Mutating a nanobody against bacterial NIF3

The surface this nanobody covers on NIF3, the bacterial NGG1p interacting factor, is mostly loops, bordered by helix ends and strands. It mixes prolines and aromatic rings with histidines and acidic side chains. All the structures and outcomes here are computed, and none is an experimental measurement.

Target: MYKIYFFVPETHVENVKNAMFANGAGQIGNYSCCAWQTIGEGQFMPLKSSNPFIGEQNKLEKVPEYKVEMLCSEQNIHEVIKALKTSHPYEEPAFEVVRLENF

Starting nanobody: EVQLQESGGGLVQAGGSLRLSCAASGRTGGLTLSGWFRQAPGKEREFVAEIRLSSGNTYYADSVKGRFTISRDNAKNTVYLQMNSLKPEDTAVYYCAALRGKYIGRWYWGQGTQVTVSS

Predicted starting complex, target first:
């Protein structure tokens, strides 16, 4: 069993969740569409090697975004990640996958 | 800074077609994604369609899939939304949006264009 979490702007949070649910994420017992999310603030500072039209070089940028968490089976994880990437507005979305221990 | 200008909205009968345009001007470098959102009176803004500017890959809301087509002309910095088989529920202000950023980024928005579909 995996936990997957990712960061997404409000414009796409529902679309991305629904794409992942359609591929089997968020199934817990007799419940479907299980997720948790919180609104937060992402930040970054563009460096010299970044595209100069993405904010100002060496100036801290802050943008609102959601952090979303779901559980996903090992069987479904690859299709769920594909759905995440296809529906996400960023070309390289920030996401992590953590293997859960059984207790 | 980048500016987005929509055009092509108007009044159309149900079953008809319209083509929206979104022209980007000013600082257009670094845009990675462009798309359309819409907002009907009393409703929240909703996603309609998007196109990845590098690859041309597209994604659509289920409510418009098969009826609407997004396309681009990179030489003109313009994105189009072809809207066919229009329904009264498509009535809304349509907003062009563009994203500058690959990993995280900033959204830019147009002023909106009214689309009204009458029966």

Residues are numbered sequentially along each chain, without an antibody numbering scheme. Mutations are always in the binder, and each candidate is built on and compared with the working design, the best one so far.

The first candidate is K102->H in CDR3. The lysine pairs its backbone with target E91 and E92, lies against both and forms a salt bridge with E92. The mutation is predicted to destabilize the complex severely. No reliable binding pose emerges, so I can only infer that a rigid, mostly neutral ring suits this acidic loop less well than a flexible lysine.

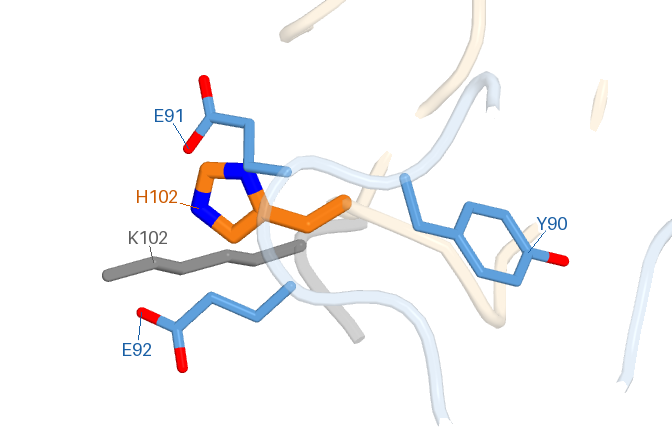
K102->H overlaid on the working design's pose near target Y90, E91 and E92, with the old side chain gray, the new one orange and target residues blue. Here and below, any dashes link polar atoms that lie close in one sampled model; the description keeps to bonds found in a majority of the models.

R52->Q changes a CDR2 arginine that hydrogen bonds to the backbone of target H88 and P89 and rests against E91. This is a poorer predicted binder, and its placement is uncertain. Glutamine is shorter and uncharged, so it probably cannot serve several backbone carbonyls as arginine can.

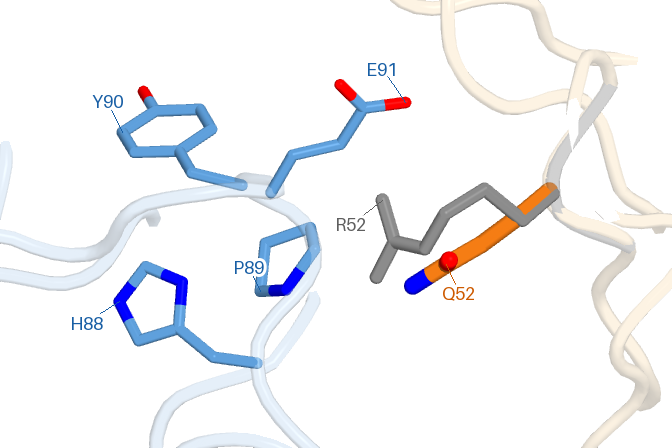
R52->Q overlaid on the working design's pose beside target H88, P89, Y90 and E91.

In CDR3, Y103->I replaces a tyrosine lying against target E92. The prediction is essentially unchanged. Isoleucine still meets E92, while binder K102 loses its salt bridge and binder I104 loses touch with target G42 and Y90. The aromatic ring appears dispensable.

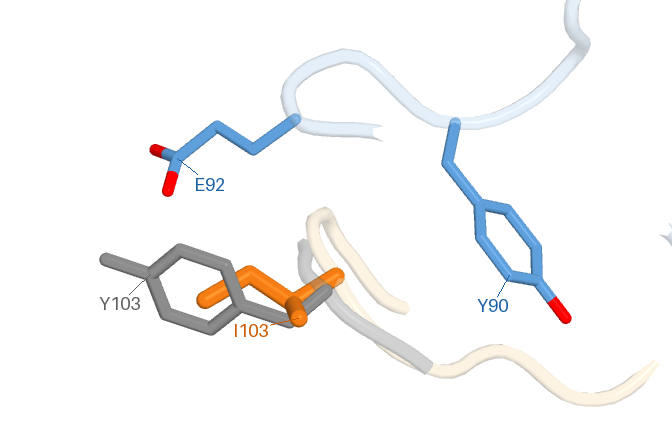
Y103->I with target Y90 and E92.

Y103->A trims the same tyrosine, and its contact with target E92, down to a methyl group. It comes out ahead in the prediction and becomes the working design. Alanine only grazes target Y90 and E92, the K102 salt bridge goes, and binder I104 leaves target G42 and V63. These losses do not explain the gain, though a small residue may let CDR3 settle more easily.

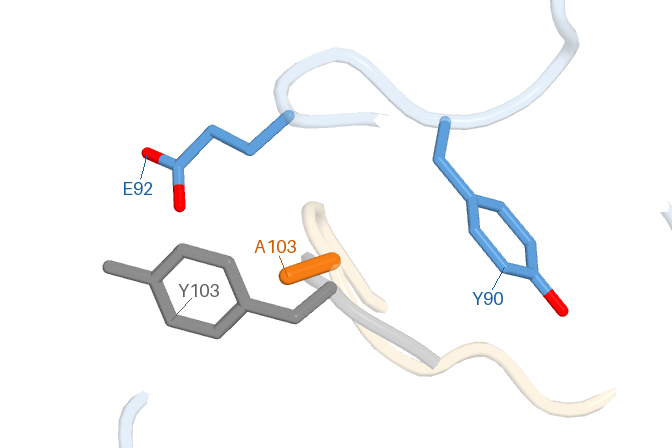
Y103->A with target Y90 and E92.

R52->W puts an indole in place of the arginine that bonds to the target's H88 and P89 backbone. The candidate is far inferior by the score and has no dependable pose. As with glutamine, the likely problem is losing a long, charged hydrogen bond donor, here perhaps compounded by bulk.

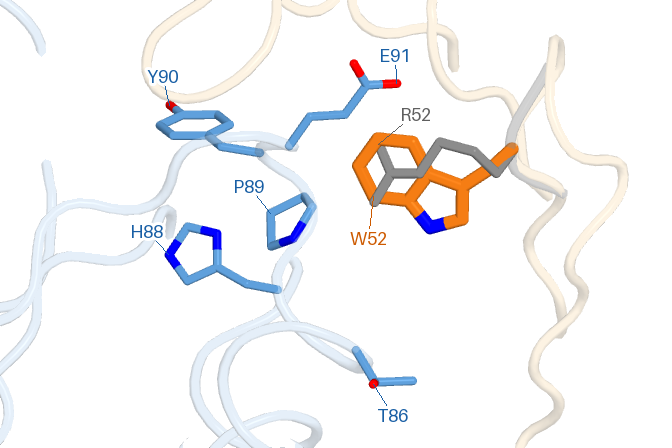
R52->W overlaid on the working design's pose near target T86, H88, P89, Y90 and E91.

Over in CDR1, G30->L adds a side chain to a glycine that just brushes target P52. Predicted binding stays about level. The leucine finds no lasting partner, which suggests this position is peripheral.

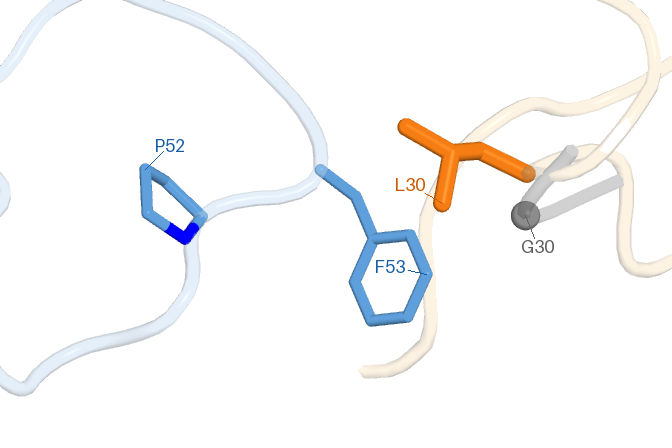
G30->L near target P52 and F53.

E50->Y swaps out the CDR2 glutamate that hydrogen bonds to target H12. It is predicted to weaken binding sharply. The model cannot settle on a pose, and a plausible reading is that the ring is too large for this polar spot.

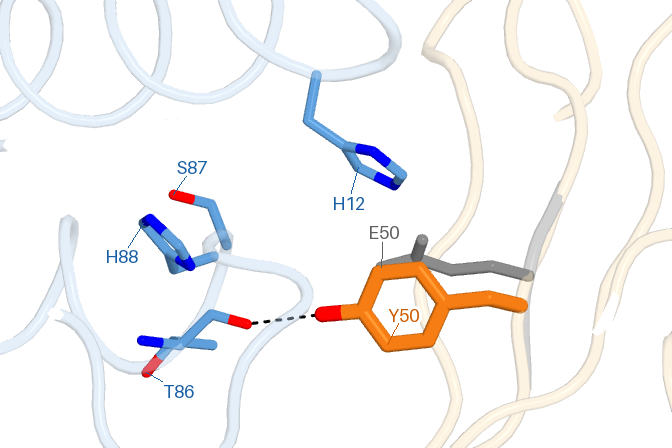
E50->Y with target H12, T86, S87 and H88.

Y59->P, also in CDR2, removes a tyrosine in marginal contact with target N15. The result is a better predicted binder, so P59 is carried forward. Proline makes no consistent contact itself. Binder R52 gains a hydrogen bond to the target's S87 backbone while giving up P89 and E91, so removing the ring may help indirectly by letting CDR2 shift.

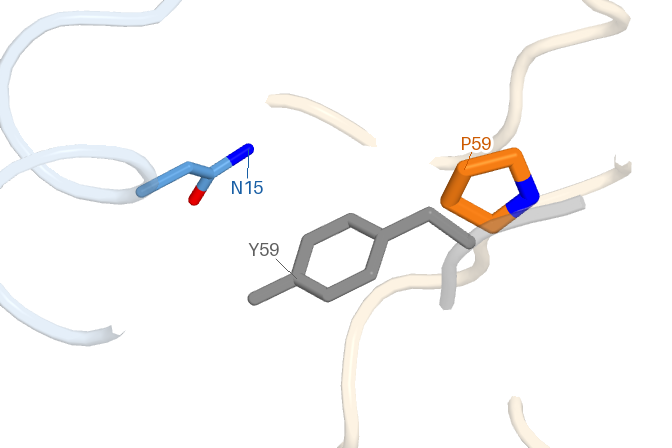
Y59->P beside target N15.

Next is R27->T + L99->F + K102->T. In the working design, R27 hydrogen bonds to the target's F53 backbone, L99 sits against target P89 and Y90, and K102 pairs its backbone with target E91 and E92. The combination comes out behind in the prediction. T27 has no stable contact and F99 keeps only Y90, while T102 preserves the backbone pairing. New hydrogen bonds from binder R100 and W107 to target F53 and Y90 evidently do not compensate, and no single mutation can be blamed.

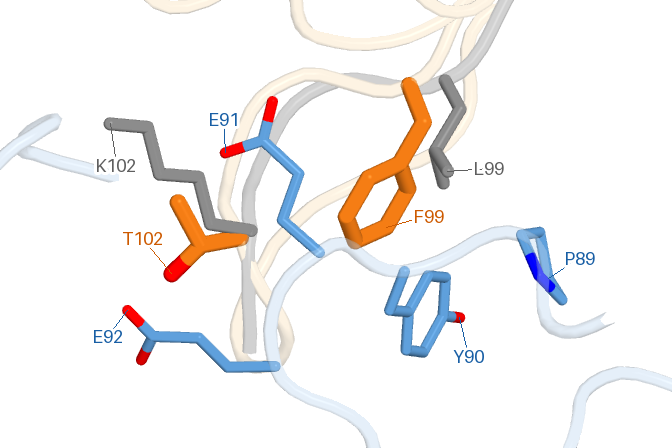
K102->T and L99->F with target P89, Y90, E91 and E92.

G101->E alters a CDR3 glycine that lightly touches target I54. This is a much poorer predicted binder. The glutamate lies against target Y90 and E91 and bonds to the backbone of E91 and E92, while binder K102 loses its own pairing there. It also brings a negative charge close to E91, so repulsion and a displaced loop are both likely costs.

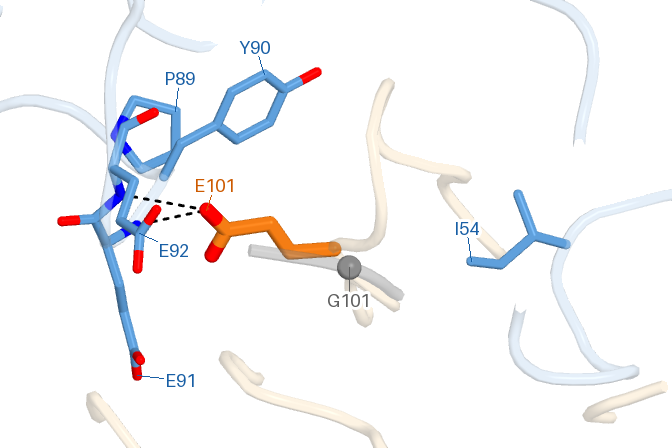
G101->E among target I54, P89, Y90, E91 and E92.

L99->Q + A103->N + R106->E changes CDR3 residues that rest on target P89 and Y90, on E92 and on I54, respectively. The set is predicted to destabilize the complex greatly, and no trustworthy pose results. Lost hydrophobic contact and another negative charge near an acidic surface could both contribute, but they cannot be separated here.

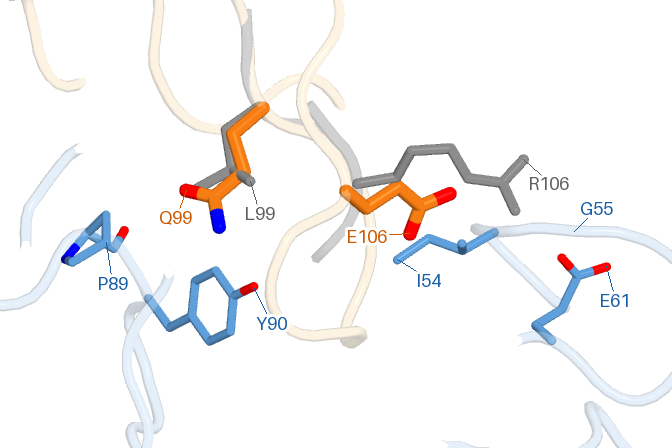
L99->Q and R106->E overlaid on the working design's pose near target I54, E61, P89 and Y90.

In S54->R + P59->N + W107->F, the serine hydrogen bonds to target E91, the proline has no regular partner, and the tryptophan covers target P9, T11, H12 and P89. This candidate is superior by the score, and all three mutations enter the working design. R54 forms a salt bridge with E91, N59 bonds to the target's T86 backbone, and F107 covers the same patch as tryptophan. Binder R52 trades the backbone of target S87 for T86 and P89. Charge pairing and added polar contact are reasonable explanations, but the credit is shared.

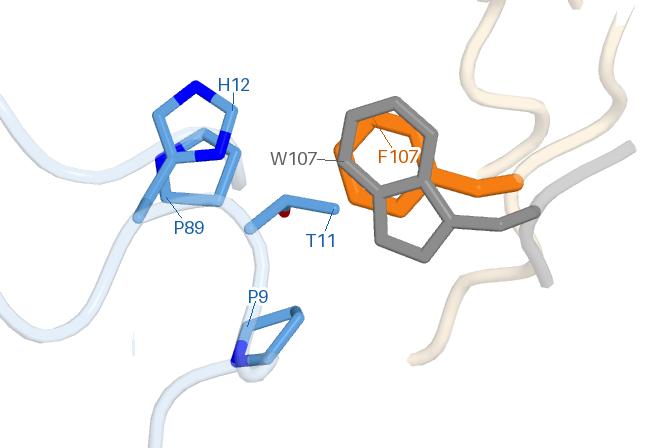
W107->F with target P9, T11, H12 and P89.

R54->H + G105->F + F107->W involves the arginine paired with target E91, a glycine whose backbone bonds to target Y90, and the ring over the target's P9 to H12 loop and P89. It falls far behind in the prediction, with no credible pose. Tryptophan was tolerated at 107 earlier, so I suspect the bulk at 105 or the lost charge at 54, though neither is tested alone.

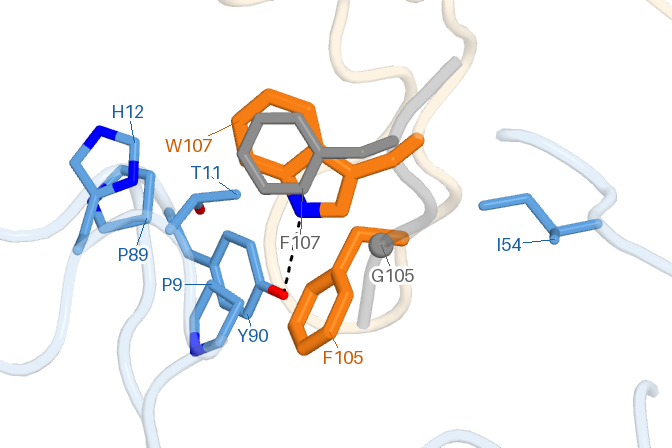
F107->W and G105->F with target P9, T11, H12, I54, P89 and Y90.

G29->S changes a CDR1 glycine with no persistent target contact. The prediction hardly moves, and the mutation is not kept. Serine also stays clear of the target, and a new bond from binder R52 to the target's K85 backbone brings no evident benefit.

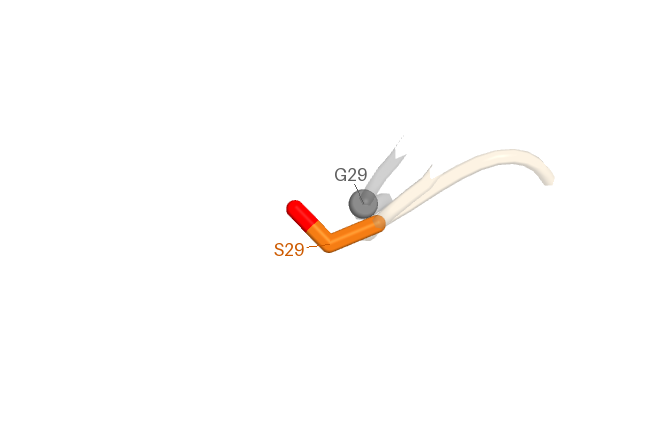
G29->S, with no target residue close enough to be drawn.

E50->R + R100->L + F107->I replaces the glutamate bonded to target H12, an arginine lying against target P52, and the phenylalanine over target P9, T11, H12 and P89. Together they are predicted to weaken binding drastically, and the pose becomes unreliable. A long cation may fit poorly at 50, and isoleucine may cover less than a flat ring, but the cause is unresolved.

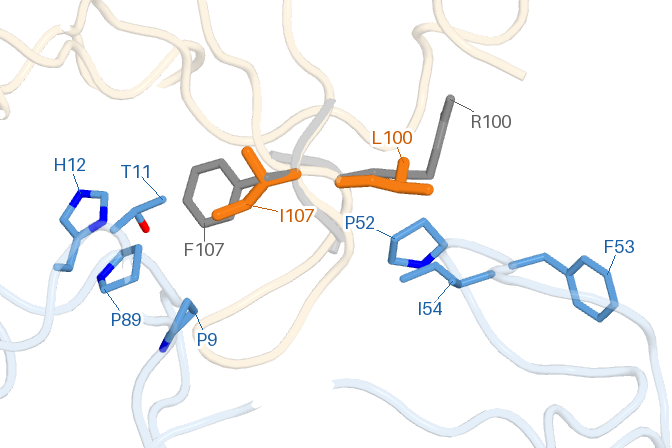
F107->I and R100->L overlaid on the working design's pose near target P9, T11, H12, P52, F53 and P89.

R54->S + N59->Y + A103->Y restores starting residues at positions that now engage target E91, the T86 backbone and E92, respectively. The candidate is inferior by the score. S54 offers E91 a hydrogen bond instead of a salt bridge, Y59 makes no lasting contact, and Y103 still meets E92. This agrees with the earlier predicted gains from removing each tyrosine, even though binder I104 recovers contact with target V63 and Y90.

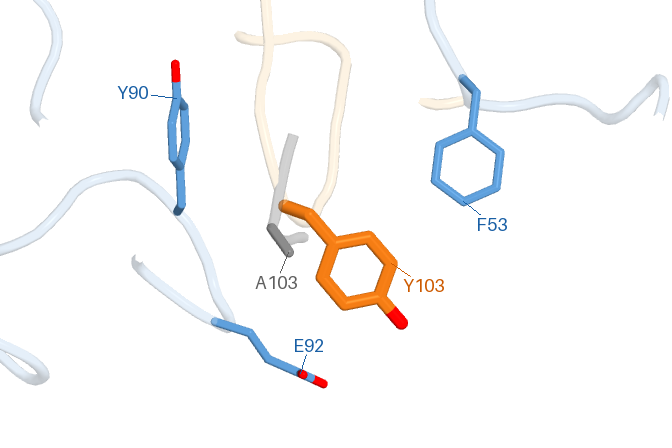
A103->Y with target F53, Y90 and E92.

L33->V shortens a CDR1 leucine that presses against target P89. The candidate comes out far behind in the prediction. Valine scarcely reaches the proline, and binder R27, T32 and R100 lose their contacts with target F53, E91 and P52. Leucine's reach probably helps seat the surrounding loops, which would explain why one carbon matters so much.

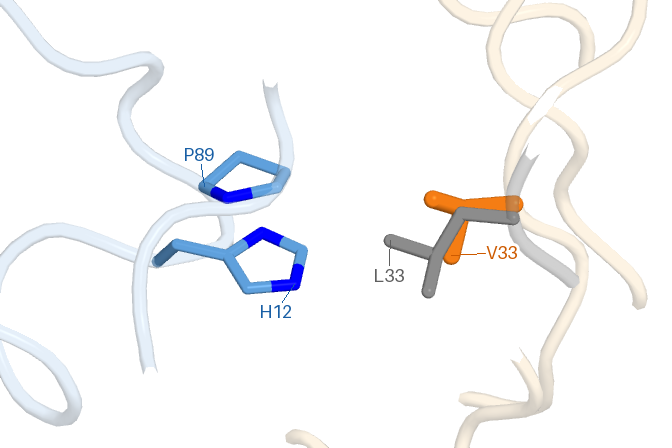
L33->V with target H12 and P89.

G101->A + I104->L + R106->Q works on CDR3, where the glycine skims target P52 and I54, the isoleucine leans on target F44, and the arginine touches target I54 and forms a salt bridge with E61. It is a far poorer predicted binder. A101 and L104 both reach target Y90, and L104 keeps F44, but Q106 loses the salt bridge and nearly leaves I54. Binder A103 also loses target E92. The missing charge could be responsible, as could any side chain at 101.

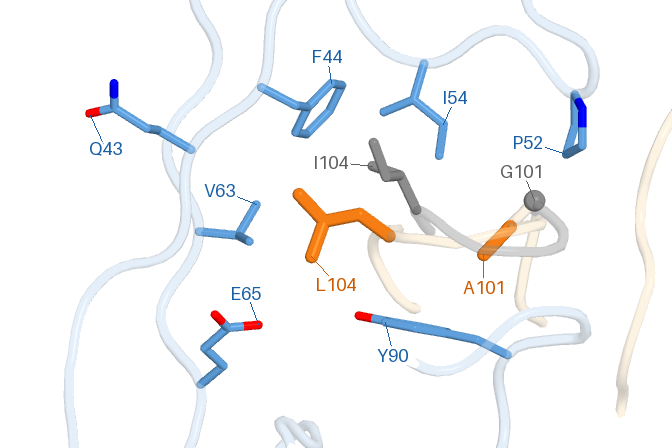
I104->L and G101->A with target F44, P52, I54, V63 and Y90.

G29->S + E50->Q + S55->N changes the glutamate bonded to target H12 along with two residues that have no stable target contact. It is predicted to strengthen binding and becomes the working design. Q50 keeps H12 and adds bonds to the backbone of target S87 and H88, while S29 and N55 remain unengaged. Binder F37 and F47 gain contact with H12, binder R52 moves from target T86 to K85, and binder R27 and T32 lose their contacts. An amide can donate hydrogen bonds where a carboxylate cannot, which makes Q50 the likeliest contributor, although it is not tested alone.

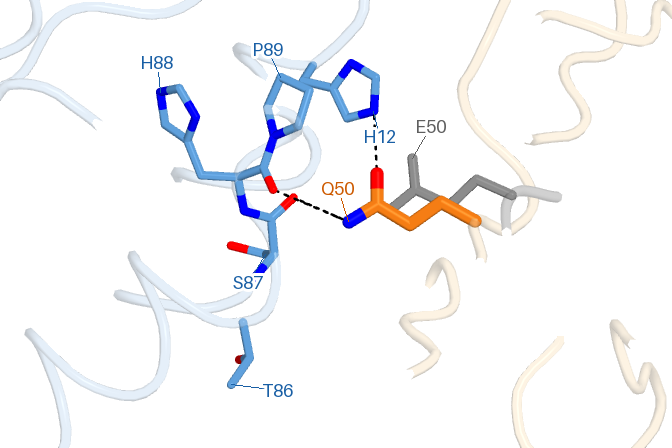
E50->Q with target H12, T86, S87, H88 and P89.

That working design is the best overall. It carries G29->S + E50->Q + S54->R + S55->N + Y59->N + Y103->A + W107->F, and is a far better predicted binder than the start, with a confidently modelled interface.

Final nanobody: EVQLQESGGGLVQAGGSLRLSCAASGRTSGLTLSGWFRQAPGKEREFVAQIRLRNGNTNYADSVKGRFTISRDNAKNTVYLQMNSLKPEDTAVYYCAALRGKAIGRFYWGQGTQVTVSS

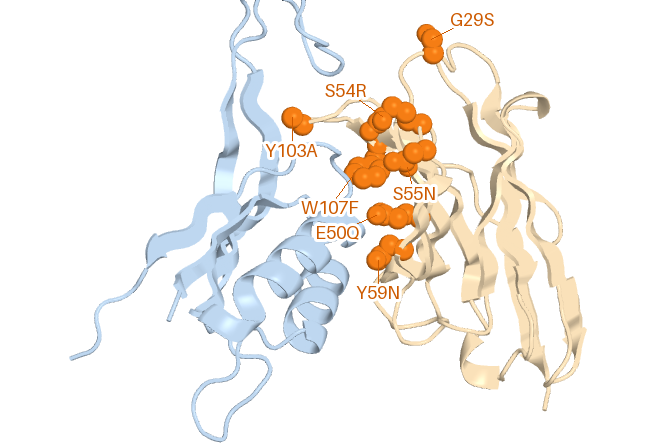
The whole final complex, with the target pale blue, the binder pale orange and the side chains that differ from the start as orange spheres.

So what does this target want? The predictions favor a binder that satisfies the exposed backbone from target K85 to E92. Arginine at 52 and glutamine at 50 do this from CDR2, with Q50 also holding target H12, while the backbones of binder K102 and G105 do it from CDR3. The favored design also has arginine at 54 against target E91 and asparagine at 59 against target N15 and S87, though both arrived in a combination.

For packing, the predictions favor leucine at 33 against target P89, alongside L99 over target P89 and Y90. An aromatic ring at 107, flanked by framework F37, F47 and W109, covers the target's P9 to N15 region. Binder I104, R100 and R106 meet target F44, F53 and I54. Position 103 does best small, while 29 and 30 seem to matter little.

The predictions argue against replacing R52, shortening L33, putting tyrosine at 50 or 59 or histidine at 102, and placing an acid at 101 beside target E91. Keeping the glycines at 101 and 105 and the arginine at 106 is the cautious choice, although the evidence for 105 and 106 comes only from combined mutations.